Mutational analysis of a nanobody against an L7Ae family protein

The target is a ribosomal protein of the L7Ae family from Candidatus Dojkabacteria.

Target sequence: MSETKTKENNKHVPMRTCIVMHKKLPKSELLRIVKTEDGKVSVDLKGKLKGRGANIIPEVAVFEQAIKKGMFERALKLGHKFSPAEVESLKEEFLDALEERKFRPKNKPVSIRVDKEDLEKIQS

Starting nanobody, numbered sequentially: QVQLQESGGGLVQAGGSLRLSCAASGNISNIYFMGWYRQAPGKEREFVAGIFFTYLLYADSVKGRFTISRDNAKNTVYLQMNSLKPEDTAVYYCAAQDFVTGQTYWGQGTQVTVSS

Structure prediction before any mutation:
Amino acid sequence: MSETKTKENNKHVPMRTCIVMHKKLPKSELLRIVKTEDGKVSVDLKGKLKGRGANIIPEVAVFEQAIKKGMFERALKLGHKFSPAEVESLKEEFLDALEERKFRPKNKPVSIRVDKEDLEKIQS
Amino acid sequence: QVQLQESGGGLVQAGGSLRLSCAASGNISNIYFMGWYRQAPGKEREFVAGIFFTYLLYADSVKGRFTISRDNAKNTVYLQMNSLKPEDTAVYYCAAQDFVTGQTYWGQGTQVTVSS
């Protein structure tokens, strides 16, 4: 139905797009993966790492799809494929980040915006 | 291939409640969305409520009255519909989407009729 009730979402809520699912969500609902200045790829738990970033929905299936399809390599402009060791290291960081999120003191839930494009994809 | 089986529709008086169920079977390991759409006579099919990964999504017209939930052991999504209004009268369709193929699967629909 109408998007008129999204006025609450017009408050100062930064939005980012998941590189795997192409869905826009509040930044706080996504996990940021960063290529830092030294070329290493890390999970940016506190939003403090400098570098090119990519955001994903914090689900194991989404992470695994990003690895399988080379989505981090493209989004972060790595110029090379992950080695198996790099995949395992990043996966460990990712899983640790998921565990840490369970203990975050979260204020109030934020409604996820449903775009017309998403609705059309689901319908067809 | 994914198959969706809906149940729980029927006739109810305004202010009443119904619970719809949608059970998914088949190759469901990559289903990331399950939810409900509805279509009233002469209108376009519209989104009602859904589960996108762990996020619960509701159309504005049903927020506070409808609750979506999931039983992962049964691969079943439920739509609890409370405070029903005649405007909620429609055929309700279950939908599921696979994130690997992008394929959308639909149930056959279940009629919900809300009388004054």

All structures and binding effects here are computed rather than measured, and they may be mistaken.

The first candidate carries F33L, F53I and V100I, and predicted affinity falls. In the starting nanobody, Phe33 of CDR1 rests on target Ile122, Phe53 of CDR2 covers target Met21, Ile57, Glu59 and Val62, and Val100 of CDR3 grazes target Gln65. The mutant cannot be placed reliably. Losing aromatic surface may be the cause, but the mutations cannot be separated here, and the start remains the running best.

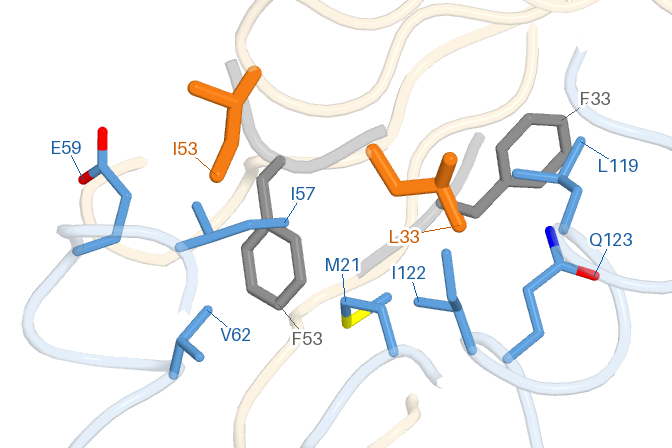
F53I and F33L near target Met21, Ile57, Val62 and Ile122, with old side chains gray, new ones orange and target residues blue. Dashes in these pictures mark polar contacts in a single prediction; the description keeps to bonds found in a majority of the models.

With Y32M and T54Y, predicted affinity drops. The first mutation replaces a CDR1 ring lying against target Met21 with a flexible chain, and the second adds bulk where CDR2 only brushes target Glu59. No dependable complex emerges to show which matters, and neither is kept.

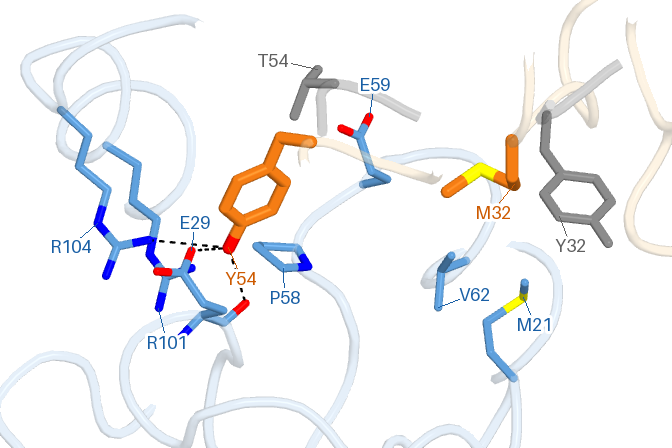
Y32M and T54Y near target Met21, Glu29, Glu59 and Val62.

Predicted affinity falls for Y55Q, A95V and T104Q, which are discarded. The nanobody's Tyr55 lies against target Leu25, Glu29 and Ile112 and hydrogen-bonds to the Glu29 backbone. In CDR3, Thr104 bonds to the backbone of target Ile122, while Ala95 has no stable partner. Glutamine can form hydrogen bonds but lacks tyrosine's flat face, a possible liability, although the mutant's placement is uncertain.

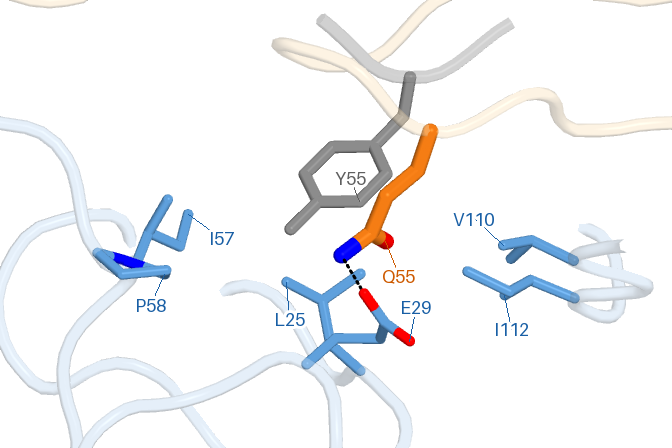
Y55Q near target Leu25, Glu29 and Ile112.

Combining Y32V, T54I and L57V lowers predicted affinity. Valine shortens both the side chain that meets target Met21 and the CDR2 leucine that meets target Ile112 and Val114, while isoleucine removes a hydroxyl near target Glu59. With no trustworthy arrangement to inspect, the loss cannot be assigned, and the set is dropped.

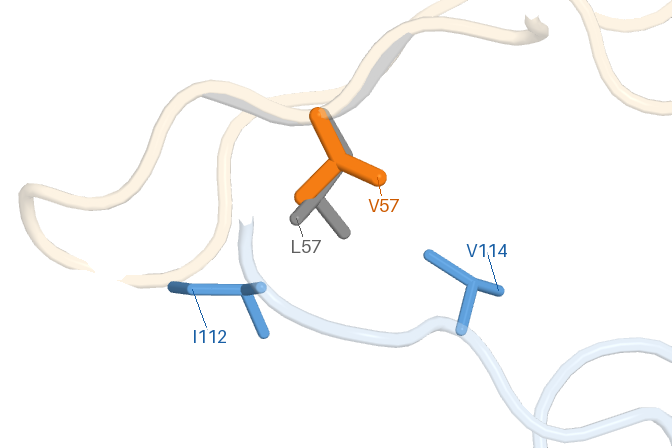
L57V beside target Ile112 and Val114, with the variant overlaid on the earlier pose.

The next candidate, F52N with F53Y and L57F, shows a fall in predicted affinity. The nanobody's Phe52 normally lies on target Lys23 and Ile57, where a small polar asparagine would probably cover less. The other mutations add a hydroxyl and a ring at largely nonpolar sites. The binding geometry is unresolved, and the running best stands.

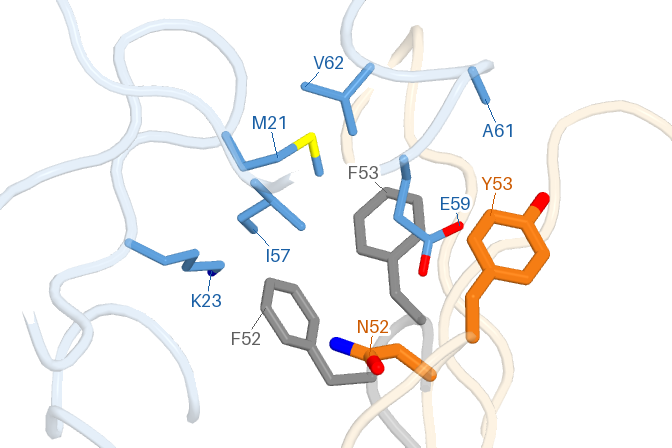
F53Y and F52N near target Met21, Lys23, Ile57 and Val62, with the variant overlaid on the earlier pose.

L57H and F99D together reduce predicted affinity and are set aside. Phe99 of CDR3 sits against target Met21, Ala61 and Gln65, where burying an aspartate could be costly. Histidine also changes the nanobody's contact with target Ile112 and Val114, and no reliable complex distinguishes the two effects.

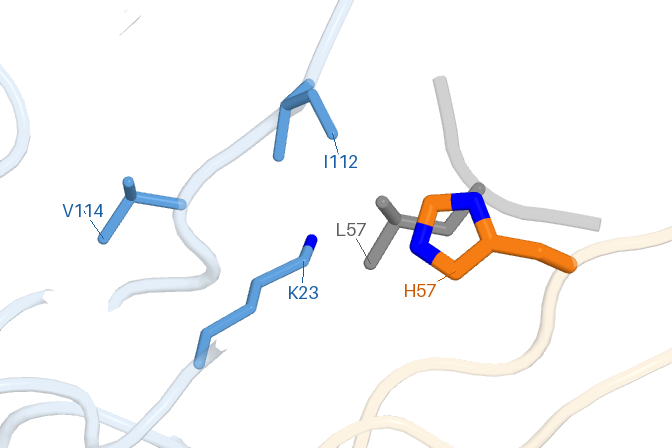
L57H near target Lys23, Ile112 and Val114.

For F52L, Y55P and Q97K, predicted affinity declines. CDR2 gives up the rings that meet target Lys23 and Leu25, and proline also restricts the backbone and cannot reproduce the tyrosine's hydrogen bond. Gln97 of CDR3 only skims target Lys121 and Ile122. The CDR2 mutations seem the likelier cause, but the placement is doubtful, and none is retained.

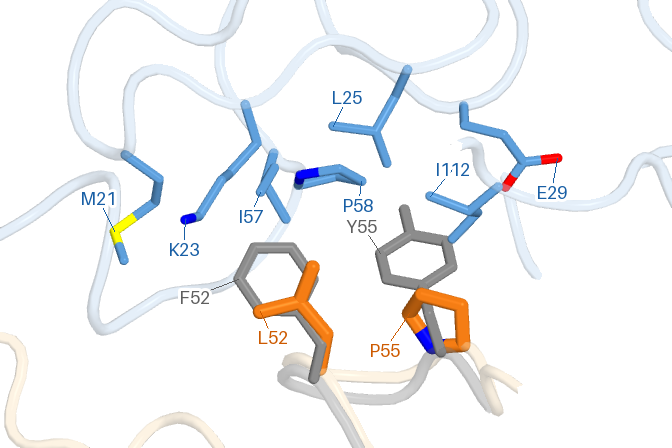
Y55P and F52L near target Lys23, Leu25, Glu29 and Ile57, with the variant overlaid on the earlier pose.

F53I is then tested alone, and predicted affinity falls, so Phe53 stays. This mutation is enough to leave the nanobody without a well-defined position. Isoleucine is hydrophobic too, which suggests that the patch formed by target Met21, Ile57, Glu59 and Val62 needs the breadth or shape of the ring.

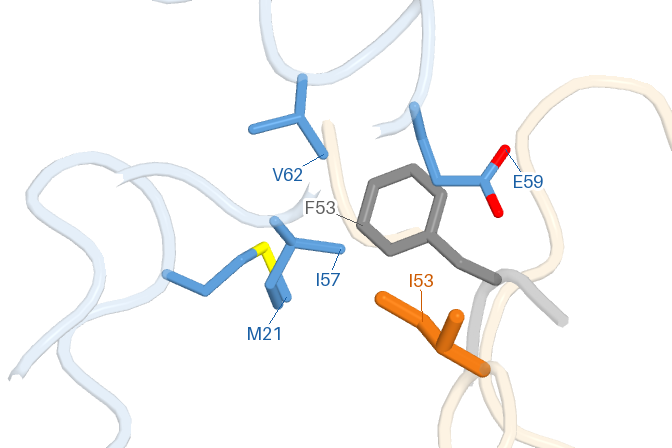
F53I near target Met21, Ile57, Glu59 and Val62.

With L57V and F99L, predicted affinity rises, and this candidate becomes the running best. The nanobody's Val57 keeps target Val114 but loses Ile112, while Leu99 meets the same target Met21, Ala61 and Gln65 as phenylalanine did. Leucine may fit more comfortably against that helix, but the contacts do not explain the gain, and neither mutation is isolated.

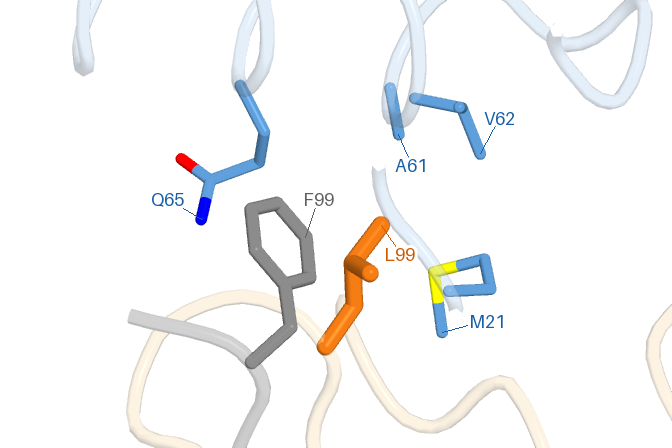
F99L near target Met21, Ala61, Val62 and Gln65.

Y55H, V57N and L99Y bring a steep fall in predicted affinity and are not carried forward. Histidine shortens the ring that now meets target Leu25, Glu29, Val110 and Ile112, asparagine puts an amide beside target Val114, and tyrosine adds bulk near target Ala61. Each could disturb packing, though no credible complex is available to check.

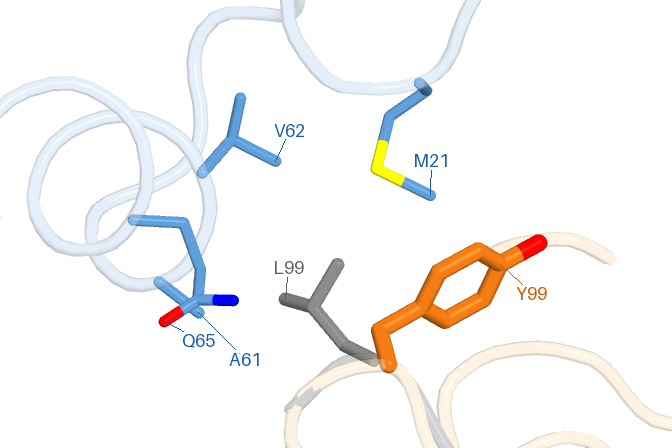
L99Y near target Met21, Ala61 and Gln65, with the variant overlaid on the earlier pose.

Predicted affinity drops sharply with F53Y and G102V, leaving the running best unchanged. The added hydroxyl may be poorly accommodated among target Met21, Ile57, Glu59 and Val62. Gly102 has no lasting target contact, but valine could restrict the shape of CDR3. The mutant's position is too uncertain to decide between these readings.

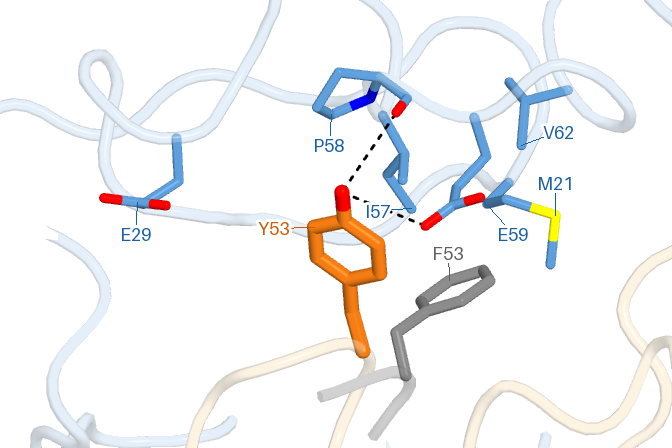
F53Y near target Met21, Ile57, Glu59 and Val62.

The single mutation F33E raises predicted affinity greatly and is carried forward. In the preceding running best, Phe33 no longer holds a stable contact. Glu33 forms a salt bridge with Lys23, on a target strand, and also lies against target Ile122, so an idle ring becomes a complementary charge. This probably drives the gain, though neighbors adjust as well. The nanobody's Tyr32 moves from target Met21 to Ala61, Phe52 gains target Leu25, and the Leu99 backbone bonds to target Gln65. Meanwhile, Phe53 loses target Ile57 and Gln97 loses target Ile122.

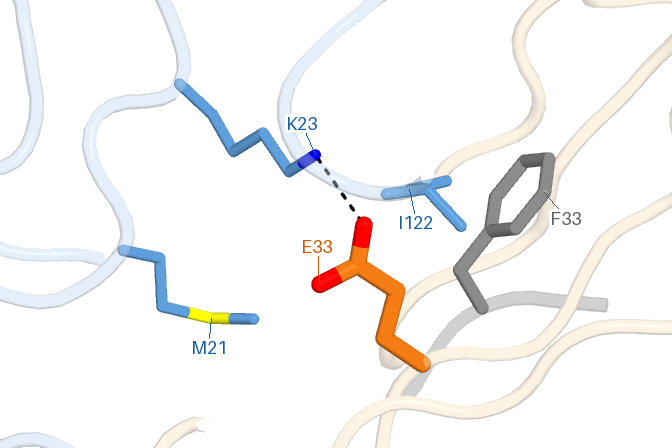
F33E near target Met21, Lys23 and Ile122.

Adding T54S, V57E and Q97K makes predicted affinity rise, giving a new running best. Where valine met target Val114, the nanobody's Glu57 forms another salt bridge with target Lys23 and lies along Ile112. Ser54 only grazes target Lys106, and Lys97 gives up a faint contact with target Lys121. The glutamate is the most plausible contributor, although it is not tested alone.

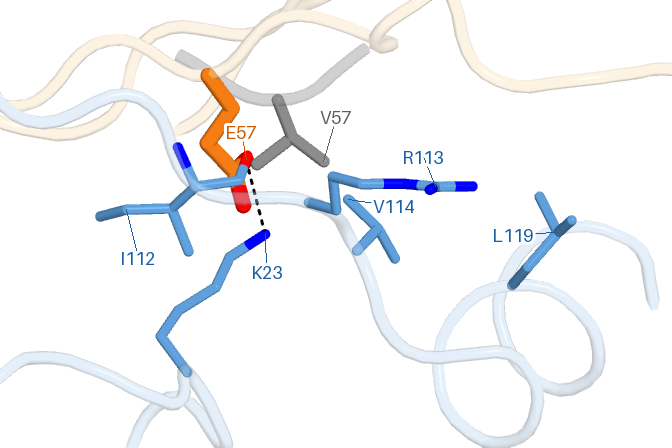
V57E near target Lys23, Ile112 and Val114.

E33F with Y55L lowers predicted affinity substantially, and both are rejected. The reversion removes a salt bridge to target Lys23, while leucine cannot make the hydrogen bonds from Tyr55 to the backbone and side chain of target Glu29. No convincing complex forms. The result agrees with the earlier benefit of Glu33, but either loss could contribute.

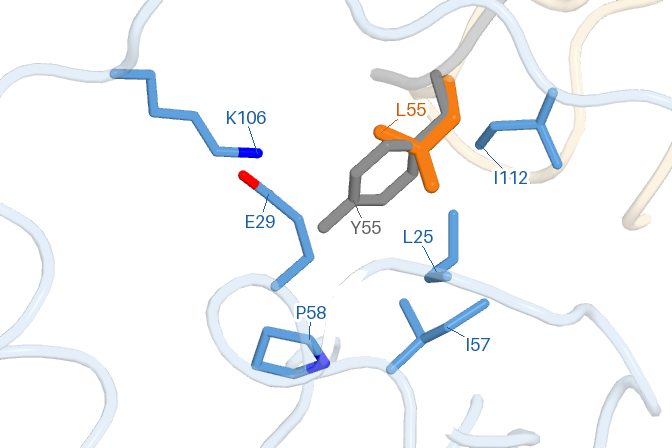
Y55L near target Leu25, Glu29 and Ile112, with the variant overlaid on the earlier pose.

A large fall in predicted affinity follows F53Y and Y55F, so the running best stands. The pair effectively moves a hydroxyl within CDR2, from the ring that bonds to target Glu29 to the ring covering target Met21, Glu59, Ala61 and Val62. Hydroxyl placement therefore seems important even when both rings remain, though the mutant has no settled position.

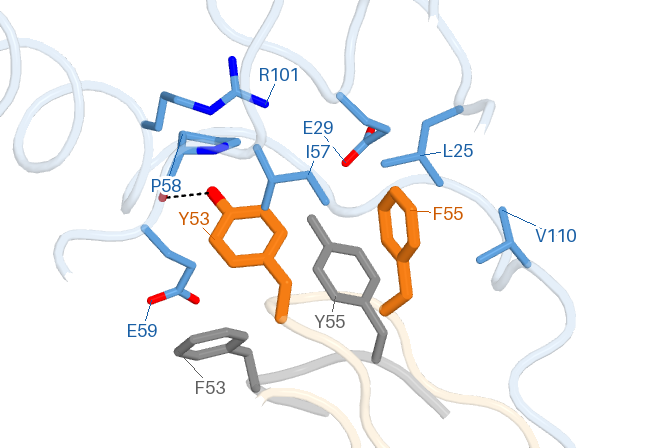
Y55F and F53Y near target Leu25, Glu29, Ile57 and Glu59.

Under F53L, Y58M and L99F, predicted affinity falls steeply, and the candidate is dropped. The nanobody shifts on the target. Leu53 retains only target Glu59, and Met58 loses the tyrosine's light contact with target Ser111, Ile112 and Arg113. Phe99 keeps leucine's neighbors but lacks its backbone bond to target Gln65. The salt bridge from Glu57 to target Lys23 also disappears, as do framework contacts with target Val114 and Ile122. Local changes in shape appear to disturb the wider interface.

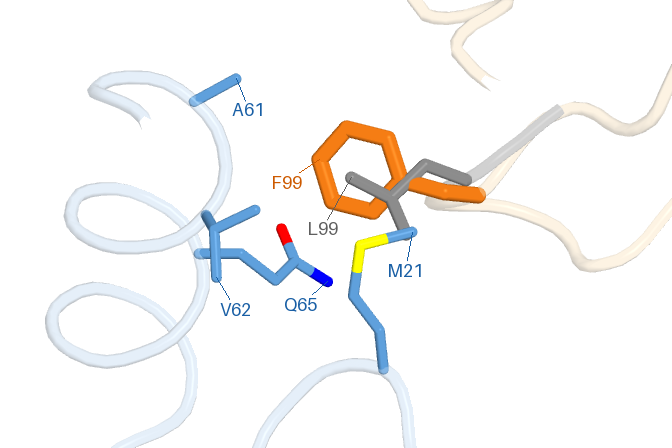
L99F near target Met21, Ala61 and Gln65, with the old binder overlaid on the new pose.

V100F leaves predicted affinity essentially unchanged, so valine is retained. Either residue bonds to target Gln65 through its backbone, which may explain the tolerance. The ring adds packing against that glutamine, but the nanobody's framework Phe47 loses target Val114, with no net benefit.

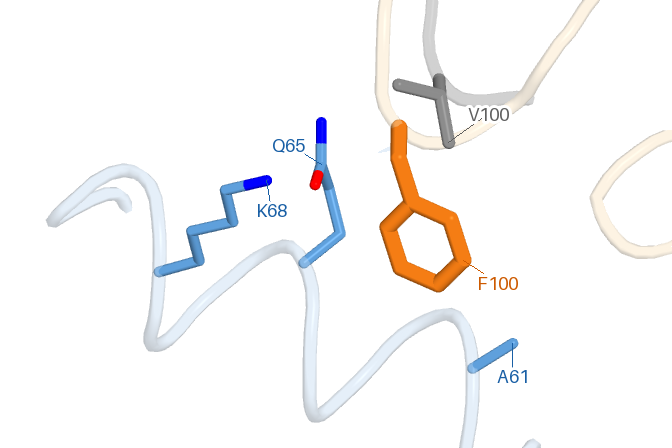
V100F near target Ala61, Gln65 and Lys68.

The best design overall carries F33E, T54S, L57E, Q97K and F99L relative to the start. Its predicted affinity is far higher, and its interface is modelled with confidence.

Final sequence: QVQLQESGGGLVQAGGSLRLSCAASGNISNIYEMGWYRQAPGKEREFVAGIFFSYLEYADSVKGRFTISRDNAKNTVYLQMNSLKPEDTAVYYCAAKDLVTGQTYWGQGTQVTVSS

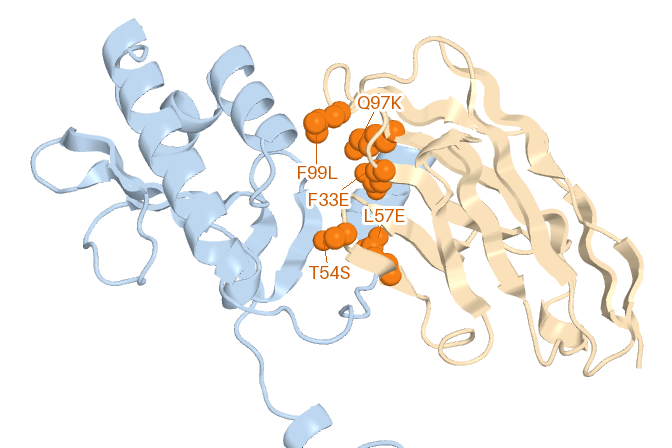
The final complex, with the target pale blue, the binder pale orange and side chains that differ from the start as orange spheres.

For this target, the predictions favor acidic side chains around its Lys23, surrounded by well-fitted nonpolar packing. Glutamate at nanobody position 33 has the clearest support, and glutamate at 57 appears to reinforce it. In CDR2, they favor Phe53 over target Met21 and Val62, Phe52 against target Lys23, Leu25 and Ile57, and Tyr55 with its hydroxyl available to target Glu29. In CDR3, leucine suits position 99, and the backbones of residues 99 and 100 engage target Gln65. The framework completes the modelled interface, with Tyr37, Phe47 and Trp106 covering the target's C-terminal region and Asp60 pairing with target Arg113, although these positions are never varied.

The predictions argue against replacing the CDR2 rings, adding a hydroxyl at 53, or placing aspartate or tyrosine at 99, and they show no gain from a ring at 100. Among these unfavorable changes only F53I is isolated, so the other cautions rest on combined mutations.